An arginine on a β-strand, beside a hydrophobic patch and a helix, marks the site at which a series of nanobody (VHH) variants is modelled against a kinase from Microbacteriaceae. Every statement about binding rests on a computed assessment of a computed structure, not on measurement.

Target sequence: MATFAVVVNGAPASGKTTLSRILRAELDLPLVAKDAVKEALVEAVGAPLPTRDLGGLSQDVVWRVVGMIDGPVLVESFWGTGRDEEFFARGLKVAGVTSGVEIWCEAPLEVLRERFTTRPRHAVHDDANRMPEWEASARTARPISGFPVIRVDTTGPVDTAQLAAELRTMIPTPPDGQQHSA

Starting binder: QWQLVESGGGLVQAGGSLRLSCTASGRISSGNPFGWYRQTAGNEREWVAYIFGLRATYYADSVKGRFTISRDNAKNTVYLQMNSLKPEDTAVYYCAAAKYAYFGSYSPDSMDSWGQGTPVTVSS

Folding the sequences together gives this model.
């Protein structure tokens, strides 16, 4: 059971995917990323799947996989304010996560828009048809976990070595590389 | 959202020590970062020390090794232990708090609440 999570959140194109991959390597922790799960499902099926239904399913899979991991875990997704609070809280219960830290990736809206419209992505994400939903969510998005929050400005370079060092002071260290409930 | 009250300032000789306290009007948690800042006449407010979580502490180069920030969340209080004081440490010291940490920035602009300040004078 993963009882502690490092939650990497932010609007699409906020740099959360890049940051989470770097933190995975620097912290030597497992990473469960919603978009990676979504892409893997489509590749395994080998046929088109409805994008909106697949998003919800993929997030459910993320939490179920987190629940299978012993020790601290990185979880990366976008959880939209006003939309996903209840789903996030239920996901924590399913996974057995009781504590964590939220990394909130942010950049000015105009930077996010430029990145969102020009970035290369797997076709399953269907970014062009999701633009109106993205606009609404990006304008109002804020941290939603209820955990301690570290805001990270991704407009420019991030000192990821220092960020990892800060995170290590918050992540539980089990005695023999194993986490026990008692 | 917090009202912050500093105390512990005063007059001290060079080489001496002072401990500043900052008491918050509401419950604080490890998720609320706190910082100490100082200001001399005619100058901008300068960052001194910052704490996030239980043990993540950061210091300006000018005070490293001499000053220590700590917190006691049960008492809603943050401390600045100032040792080996120098005349250049003379300033009004301010406590500040924020709802969220802001990685890579200790700027006054990242803080949400401020105390009124406590004067510290270090005589030669």
């Amino acid at each position: 059971m993963a009882t502690f999570a490092v939650v990497v959140n932010g609007a699409p194109a906020s740099g959360k995917t890049t940051l989470s991959r770097i933190l995975r390597a620097e912290l030597d922790l497992p990473l469960v990323a919603k978009d990676a799960v979504k892409e893997a499902l489509v590749e395994a099926v080998g046929a088109p799947l409805p994008t909106r239904d697949l998003g919800g399913l993929s997030q459910d899979v993320v939490w179920r996989v987190v629940g299978m991991i012993d020790g601290p875990v990185l979880v990366e997704s976008f959880w939209g304010t006003g939309r996903d609070e209840e789903f996030f809280a239920r996901g924590l219960k399913v996974a057995g996560v009781t504590s964590g830290v939220e990394i909130w990736c942010e950049a000015p809206l105009e930077v996010l828009r430029e990145r969102f419209t020009t970035r290369p992505r797997h076709a399953v994400h269907d970014d062009a048809n999701r633009m109106p939903e993205w606009e609404a969510s990006a304008r109002t998005a804020r941290p939603i976990s209820g955990f301690p929050v570290i805001r990270v400005d991704t407009t420019g370079p991030v000192d990821t070595a220092q960020l990892a060092a800060e995170l290590r002071t918050m992540i539980p260290t089990p005695p023999d590389g194993q986490q026990h409930s008692a | 959202q917090w009202q912050l009250v500093e105390s512990g300032g005063g007059l001290v000789q060079a080489g001496g020590s002072l401990r500043l306290s900052c008491t918050a009007s509401g419950r604080i948690s490890s998720g609320n970062p706190f910082g100490w800042y100082r200001q001399t006449a005619g100058n901008e407010r300068e960052w001194v020390a910052y704490i996030f979580g239980l043990r993540a502490t950061y210091y300006a180069d000018s005070v490293k090794g001499r000053f220590t920030i700590s917190r006691d969340n049960a008492k809603n209080t943050v401390y600045l232990q100032m040792n080996s004081l120098k005349p250049e440490d003379t300033a009004v010291y301010y406590c500040a708090a924020a709802k969220y940490a802001y990685f890579g920035s200790y700027s006054p602009d990242s803080m949400d609440s401020w105390g009124q300040g406590t004067p510290v004078t270090v005589s030669s």

Numbering is sequential along each chain, not by an antibody scheme, and all residues numbered above 124 belong to the target. At the start, CDR3 residues A101 and F103 make backbone hydrogen bonds to the target's V149–R151 strand, while Y100 and Y102 lie against R151. From CDR2, F52 covers I150 and M170, R55 reaches T169, and Y58 meets E166. Each mutant is made from, and compared with, the best design so far, called the incumbent.

Introduced into this binder, A101->L is predicted to be a major setback for binding. The CDR3 alanine rests on I150 and pairs its backbone with V149 and R151, whereas the leucine mutant cannot be placed reliably. Added nonpolar bulk may be unwelcome so near the acidic E166.

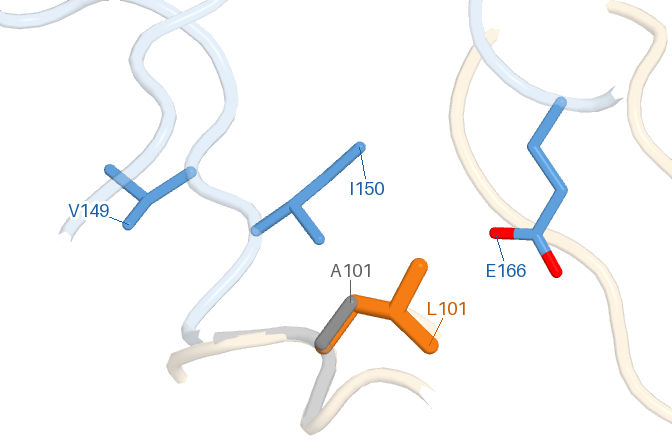
A101->L is shown with the old side chain in gray, the new one in orange, and target residues V149, I150 and E166 in blue. Each close-up shows one of several predicted models, with close polar atoms joined by dashes; the text follows the consensus of the predictions, so the two can differ.

The L54->E mutant's predicted affinity for the target increases, and it becomes the incumbent. Neither side chain at this CDR2 position touches the target consistently, so the contacts do not explain the gain, although glutamate generally suits solvent better than leucine.

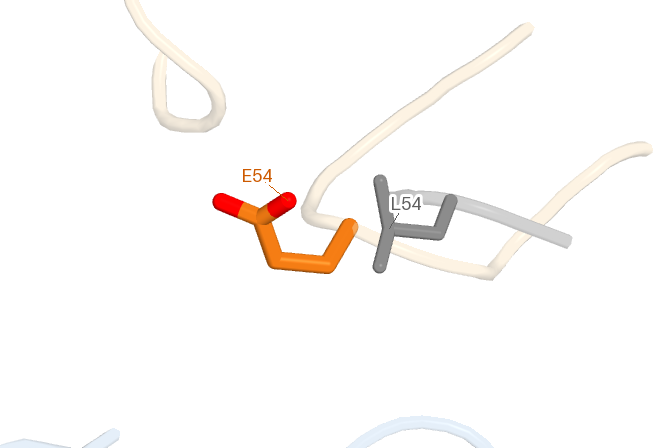
L54->E is shown with no target residue near enough to draw.

F52->V seems, in the model, to hurt binding severely. In the incumbent, this CDR2 ring spreads over P148, V149, I150 and M170; with valine, no dependable binding mode emerges. The short, branched side chain probably cannot span this hydrophobic surface, and F52 stays.

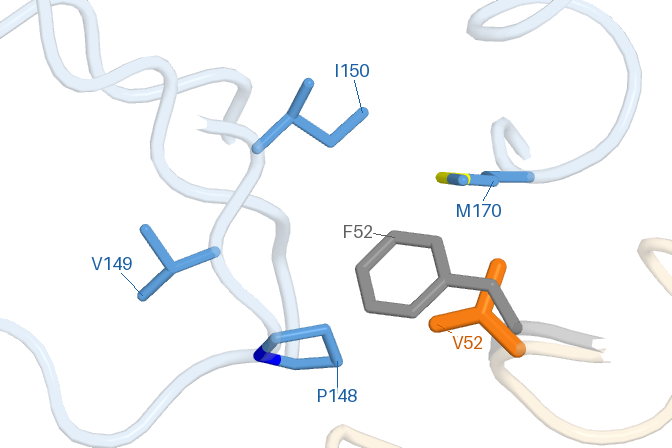
F52->V is laid onto the earlier design's pose, beside target P148, V149, I150 and M170.

The A101->H mutant is predicted to bind the target better and takes over as incumbent. Histidine preserves alanine's backbone pairing and its contact with I150, while also touching and hydrogen bonding to E166. Elsewhere, R55 settles against T169, Y58 gains a hydrogen bond to E166, and F103 exchanges contact with E166 for I150. A flat, polar ring plausibly suits this boundary between hydrophobic and acidic surface.

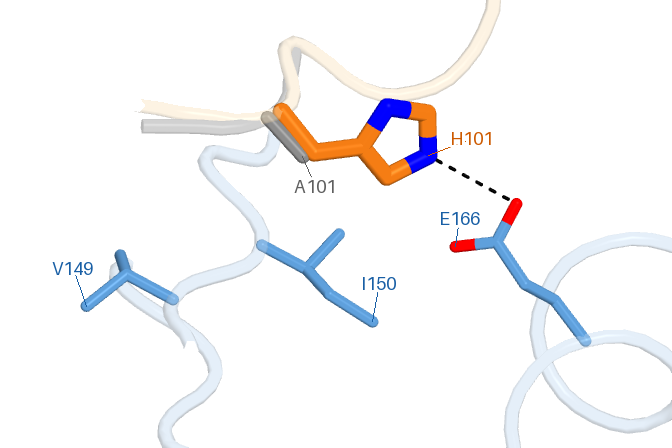
A101->H is shown with target V149, I150 and E166.

Introducing F103->H is a large setback for computed binding. The CDR3 phenylalanine nestles among I150, V158, D159, Q162 and L163. Histidine keeps the backbone bond to R151 and adds hydrogen bonds to E166 and the D159 backbone, but leaves I150 and V158. R55 also releases T169, and Y100 parts from P143. The new polar bonds apparently cannot replace hydrophobic burial, so F103 is retained.

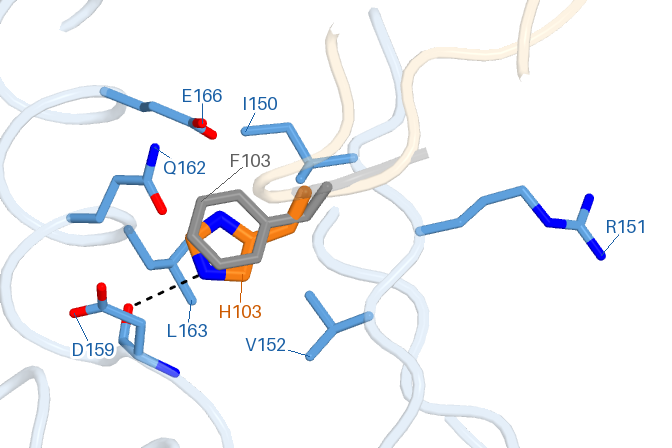
F103->H is shown among target I150, R151, V152, D159, Q162, L163 and E166.

With H101->I, predicted affinity decreases sharply, leaving the incumbent unchanged. Histidine links the target strand to E166, while isoleucine gives no trustworthy complex. Since alanine and histidine are accommodated and leucine and isoleucine are not, branched aliphatic bulk is a likelier problem than size alone.

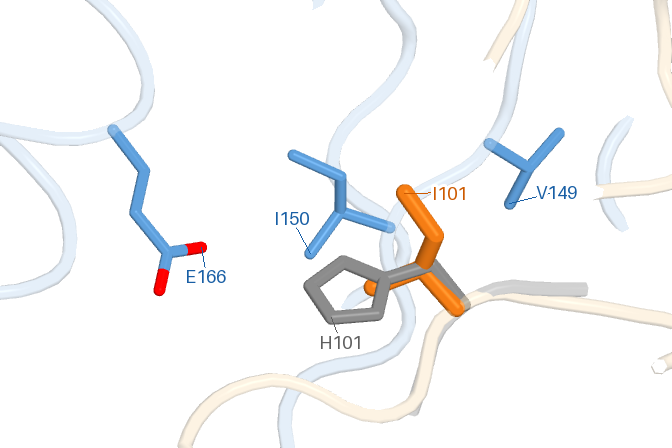
H101->I is shown beside target V149, I150 and E166.

G31->A appears to hurt modelled binding badly and is set aside. The CDR1 glycine only grazes P148. Alanine presses against it and the binder shifts, losing the contact of R55 with T169, the hydrogen bond from Y58 to E166, and the packing of H101 against E166. The methyl group may act as a wedge, or the loop may need glycine's flexibility.

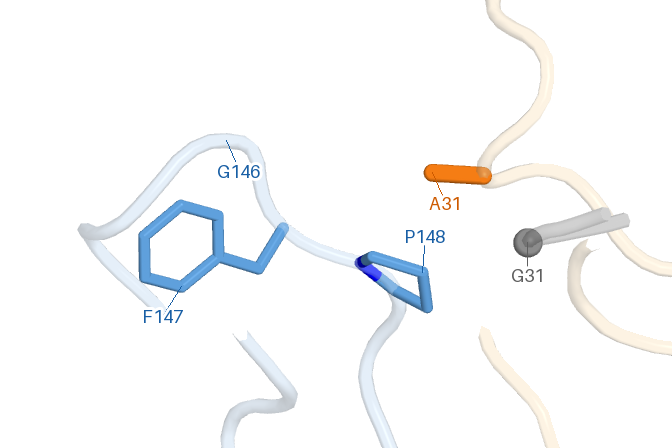
G31->A is shown with target G146, F147 and P148.

The Y100->L mutant is expected to bind much worse and is not carried forward. Tyrosine at this CDR3 position touches P143, V149 and R151. Leucine reaches only R151, and R55 loses its hold on T169. One reading is that a purely aliphatic group is a poor partner for the target arginine, which favors aromatic or polar neighbors.

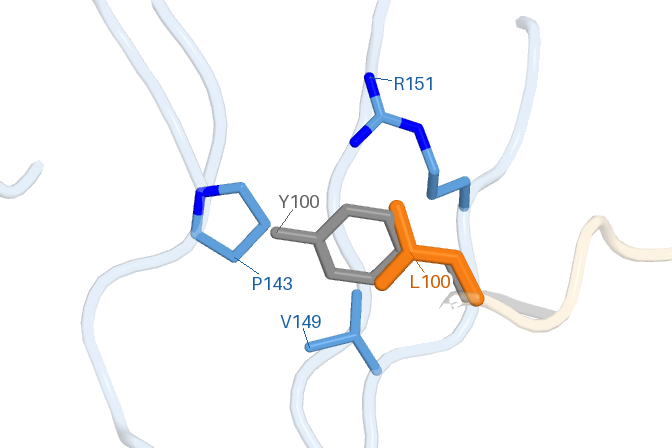
Y100->L is shown with target P143, V149 and R151.

Placed in the incumbent, F103->I is a severe predicted setback. The binder moves, and position 103 gives up its pocket and its backbone bond to R151 to lie against target S99. The CDR2 hydrogen bonds to T169 and E166 also disappear. Together with the histidine result, this suggests that the pocket needs a side chain both aromatic and nonpolar, and phenylalanine remains.

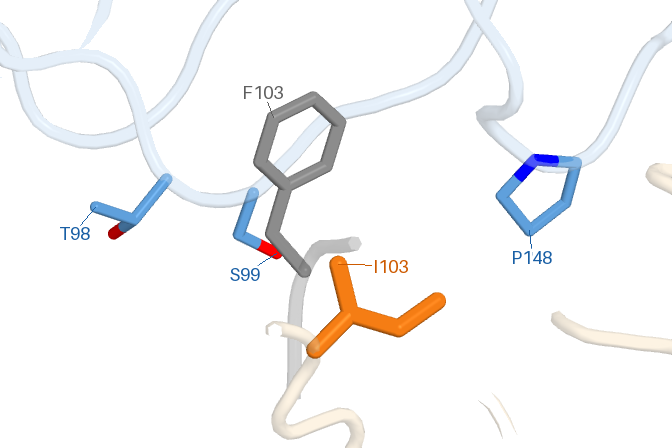
F103->I is shown with the old binder laid onto the new pose, near target T98, S99 and P148.

The Y58->E mutant's computed affinity falls steeply, so Y58 is kept. This CDR2 tyrosine leans on E166 and hydrogen bonds to it; with glutamate, the model finds no convincing arrangement. Exchanging a hydrogen-bond donor for a carboxylate probably sets two negative charges against each other.

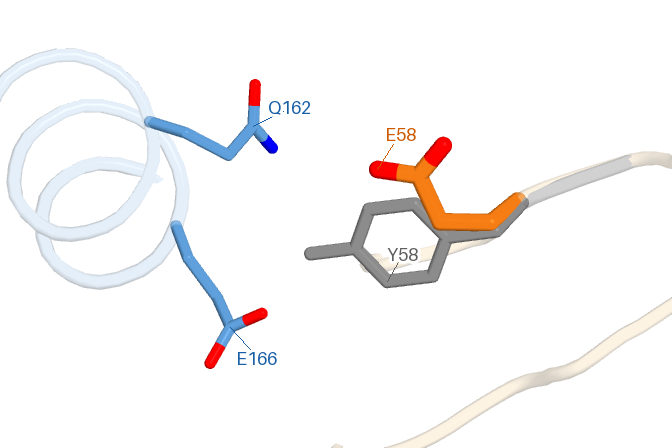
Y58->E is laid onto the earlier design's pose, beside target Q162 and E166.

Y102->K seems to weaken predicted binding greatly and is dropped. The CDR3 tyrosine lies against R151, whereas lysine finds no lasting partner. The binder changes position, and F103 loses I150. Removing a ring from beside the arginine and introducing a like charge could both contribute.

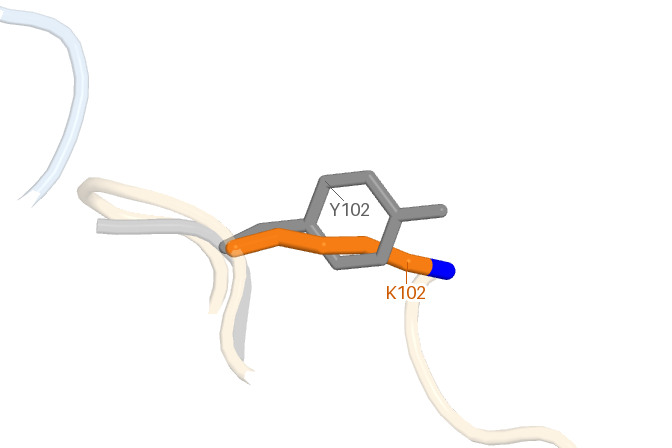
Y102->K is shown with the old binder laid onto the new pose and no target residue near enough to draw.

The Y100->E mutant is predicted to bind far better and becomes the incumbent. Glutamate gives up tyrosine's contacts with P143 and V149 but stays against R151 and forms a salt bridge with it. A56 and F103 gain contact with E166, and Y58 with Q162, although H101 loses its backbone bond to V149. Leucine sheds the same tyrosine contacts and fares poorly, which points to charge pairing as the source of the gain.

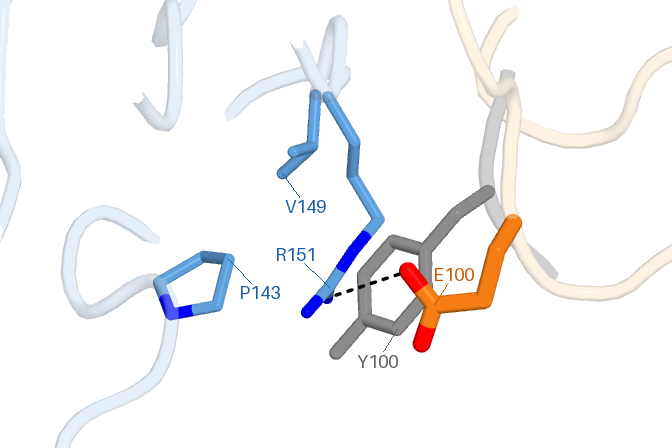
Y100->E is shown with target P143, V149 and R151.

In this background, A56->D is a setback for predicted binding, and A56 stays. Like alanine, aspartate at this CDR2 position touches E166. It adds a hydrogen bond to T169, while R55 loses its own to that residue's backbone. Y58 gains a hydrogen bond to Q162, and E100 and H101 engage V149. These additions may be outweighed by placing an acid beside E166.

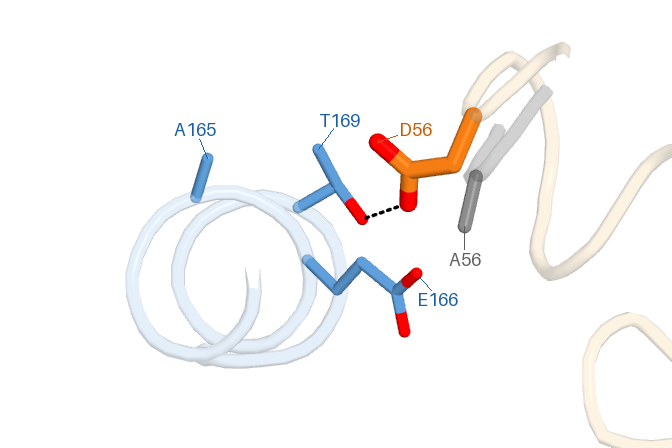
A56->D is shown with target A165, E166 and T169.

The R55->G mutant's expected affinity decreases, and the incumbent stands. The CDR2 arginine rests on T169 and hydrogen bonds to its backbone, whereas glycine scarcely reaches it. E100 and H101 pick up V149, and F103 trades I150 for V158. The likely cost is a lost anchor near the end of the target helix.

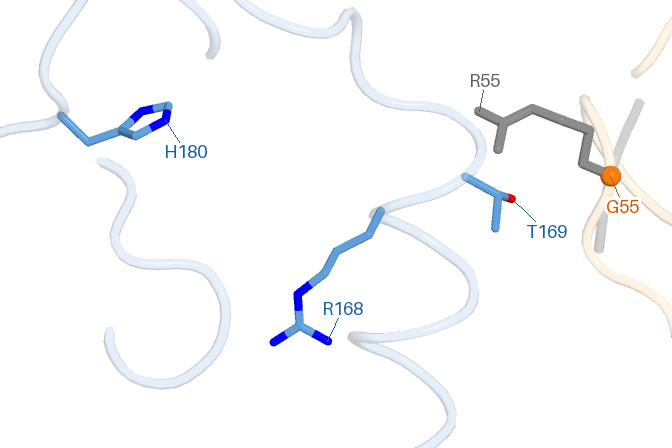
R55->G is shown with target R168, T169 and H180.

F52->L appears to hurt computed binding and is not adopted. Phenylalanine covers I150 and M170, but leucine meets E166 instead. R55 detaches from T169 and A56 from E166, although Y58 gains packing against E166 and both E100 and H101 engage V149. As with valine, an aliphatic side chain seems unable to stand in for the broad ring.

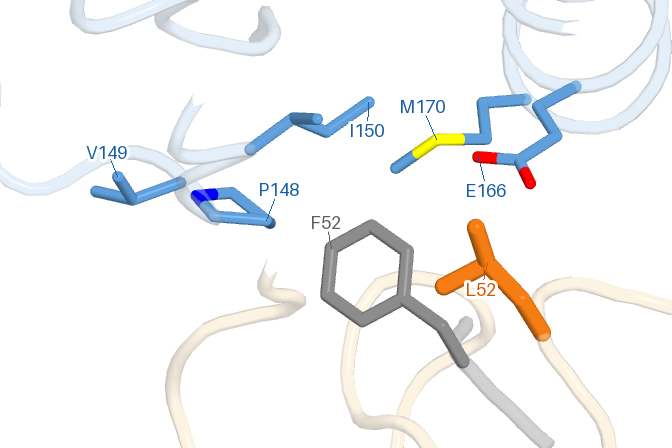
F52->L is shown with target P148, V149, I150, E166 and M170.

The best design overall is L54->E + Y100->E + A101->H. It is predicted to bind far better than the start, through a confidently modelled interface that also includes a hydrogen bond from binder Y106 to Q162.

Final binder: QWQLVESGGGLVQAGGSLRLSCTASGRISSGNPFGWYRQTAGNEREWVAYIFGERATYYADSVKGRFTISRDNAKNTVYLQMNSLKPEDTAVYYCAAAKEHYFGSYSPDSMDSWGQGTPVTVSS

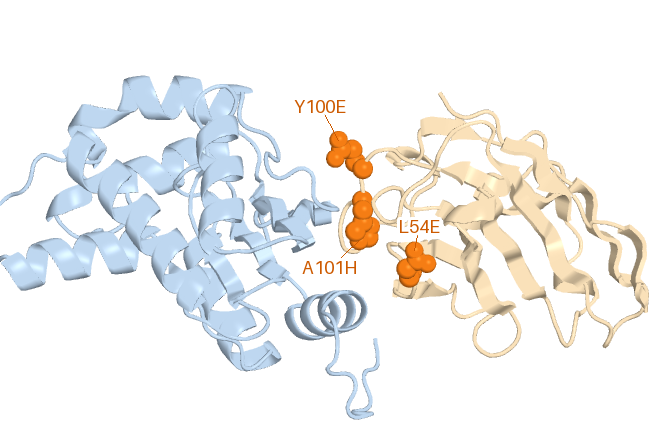
The whole final complex is shown with the target in pale blue, the binder in pale orange, and side chains that differ from the start as orange spheres.

Against this target, the predictions favor a CDR3 that pairs its backbone with R151 and flanks the arginine with an acid at binder position 100 and tyrosine at 102. They favor phenylalanine at 52, over I150 and M170, and at 103, between I150 and L163. Target E166 is best met by hydrogen-bonding rings, histidine at 101 and tyrosine at 58, and T169 by arginine at 55. Glutamate is preferred to leucine at 54, for no reason evident in the contacts. The predictions disfavor aliphatic replacements for the interface rings, histidine at 103, acids at 56 or 58 beside E166, lysine at 102, and even a methyl group added at 31.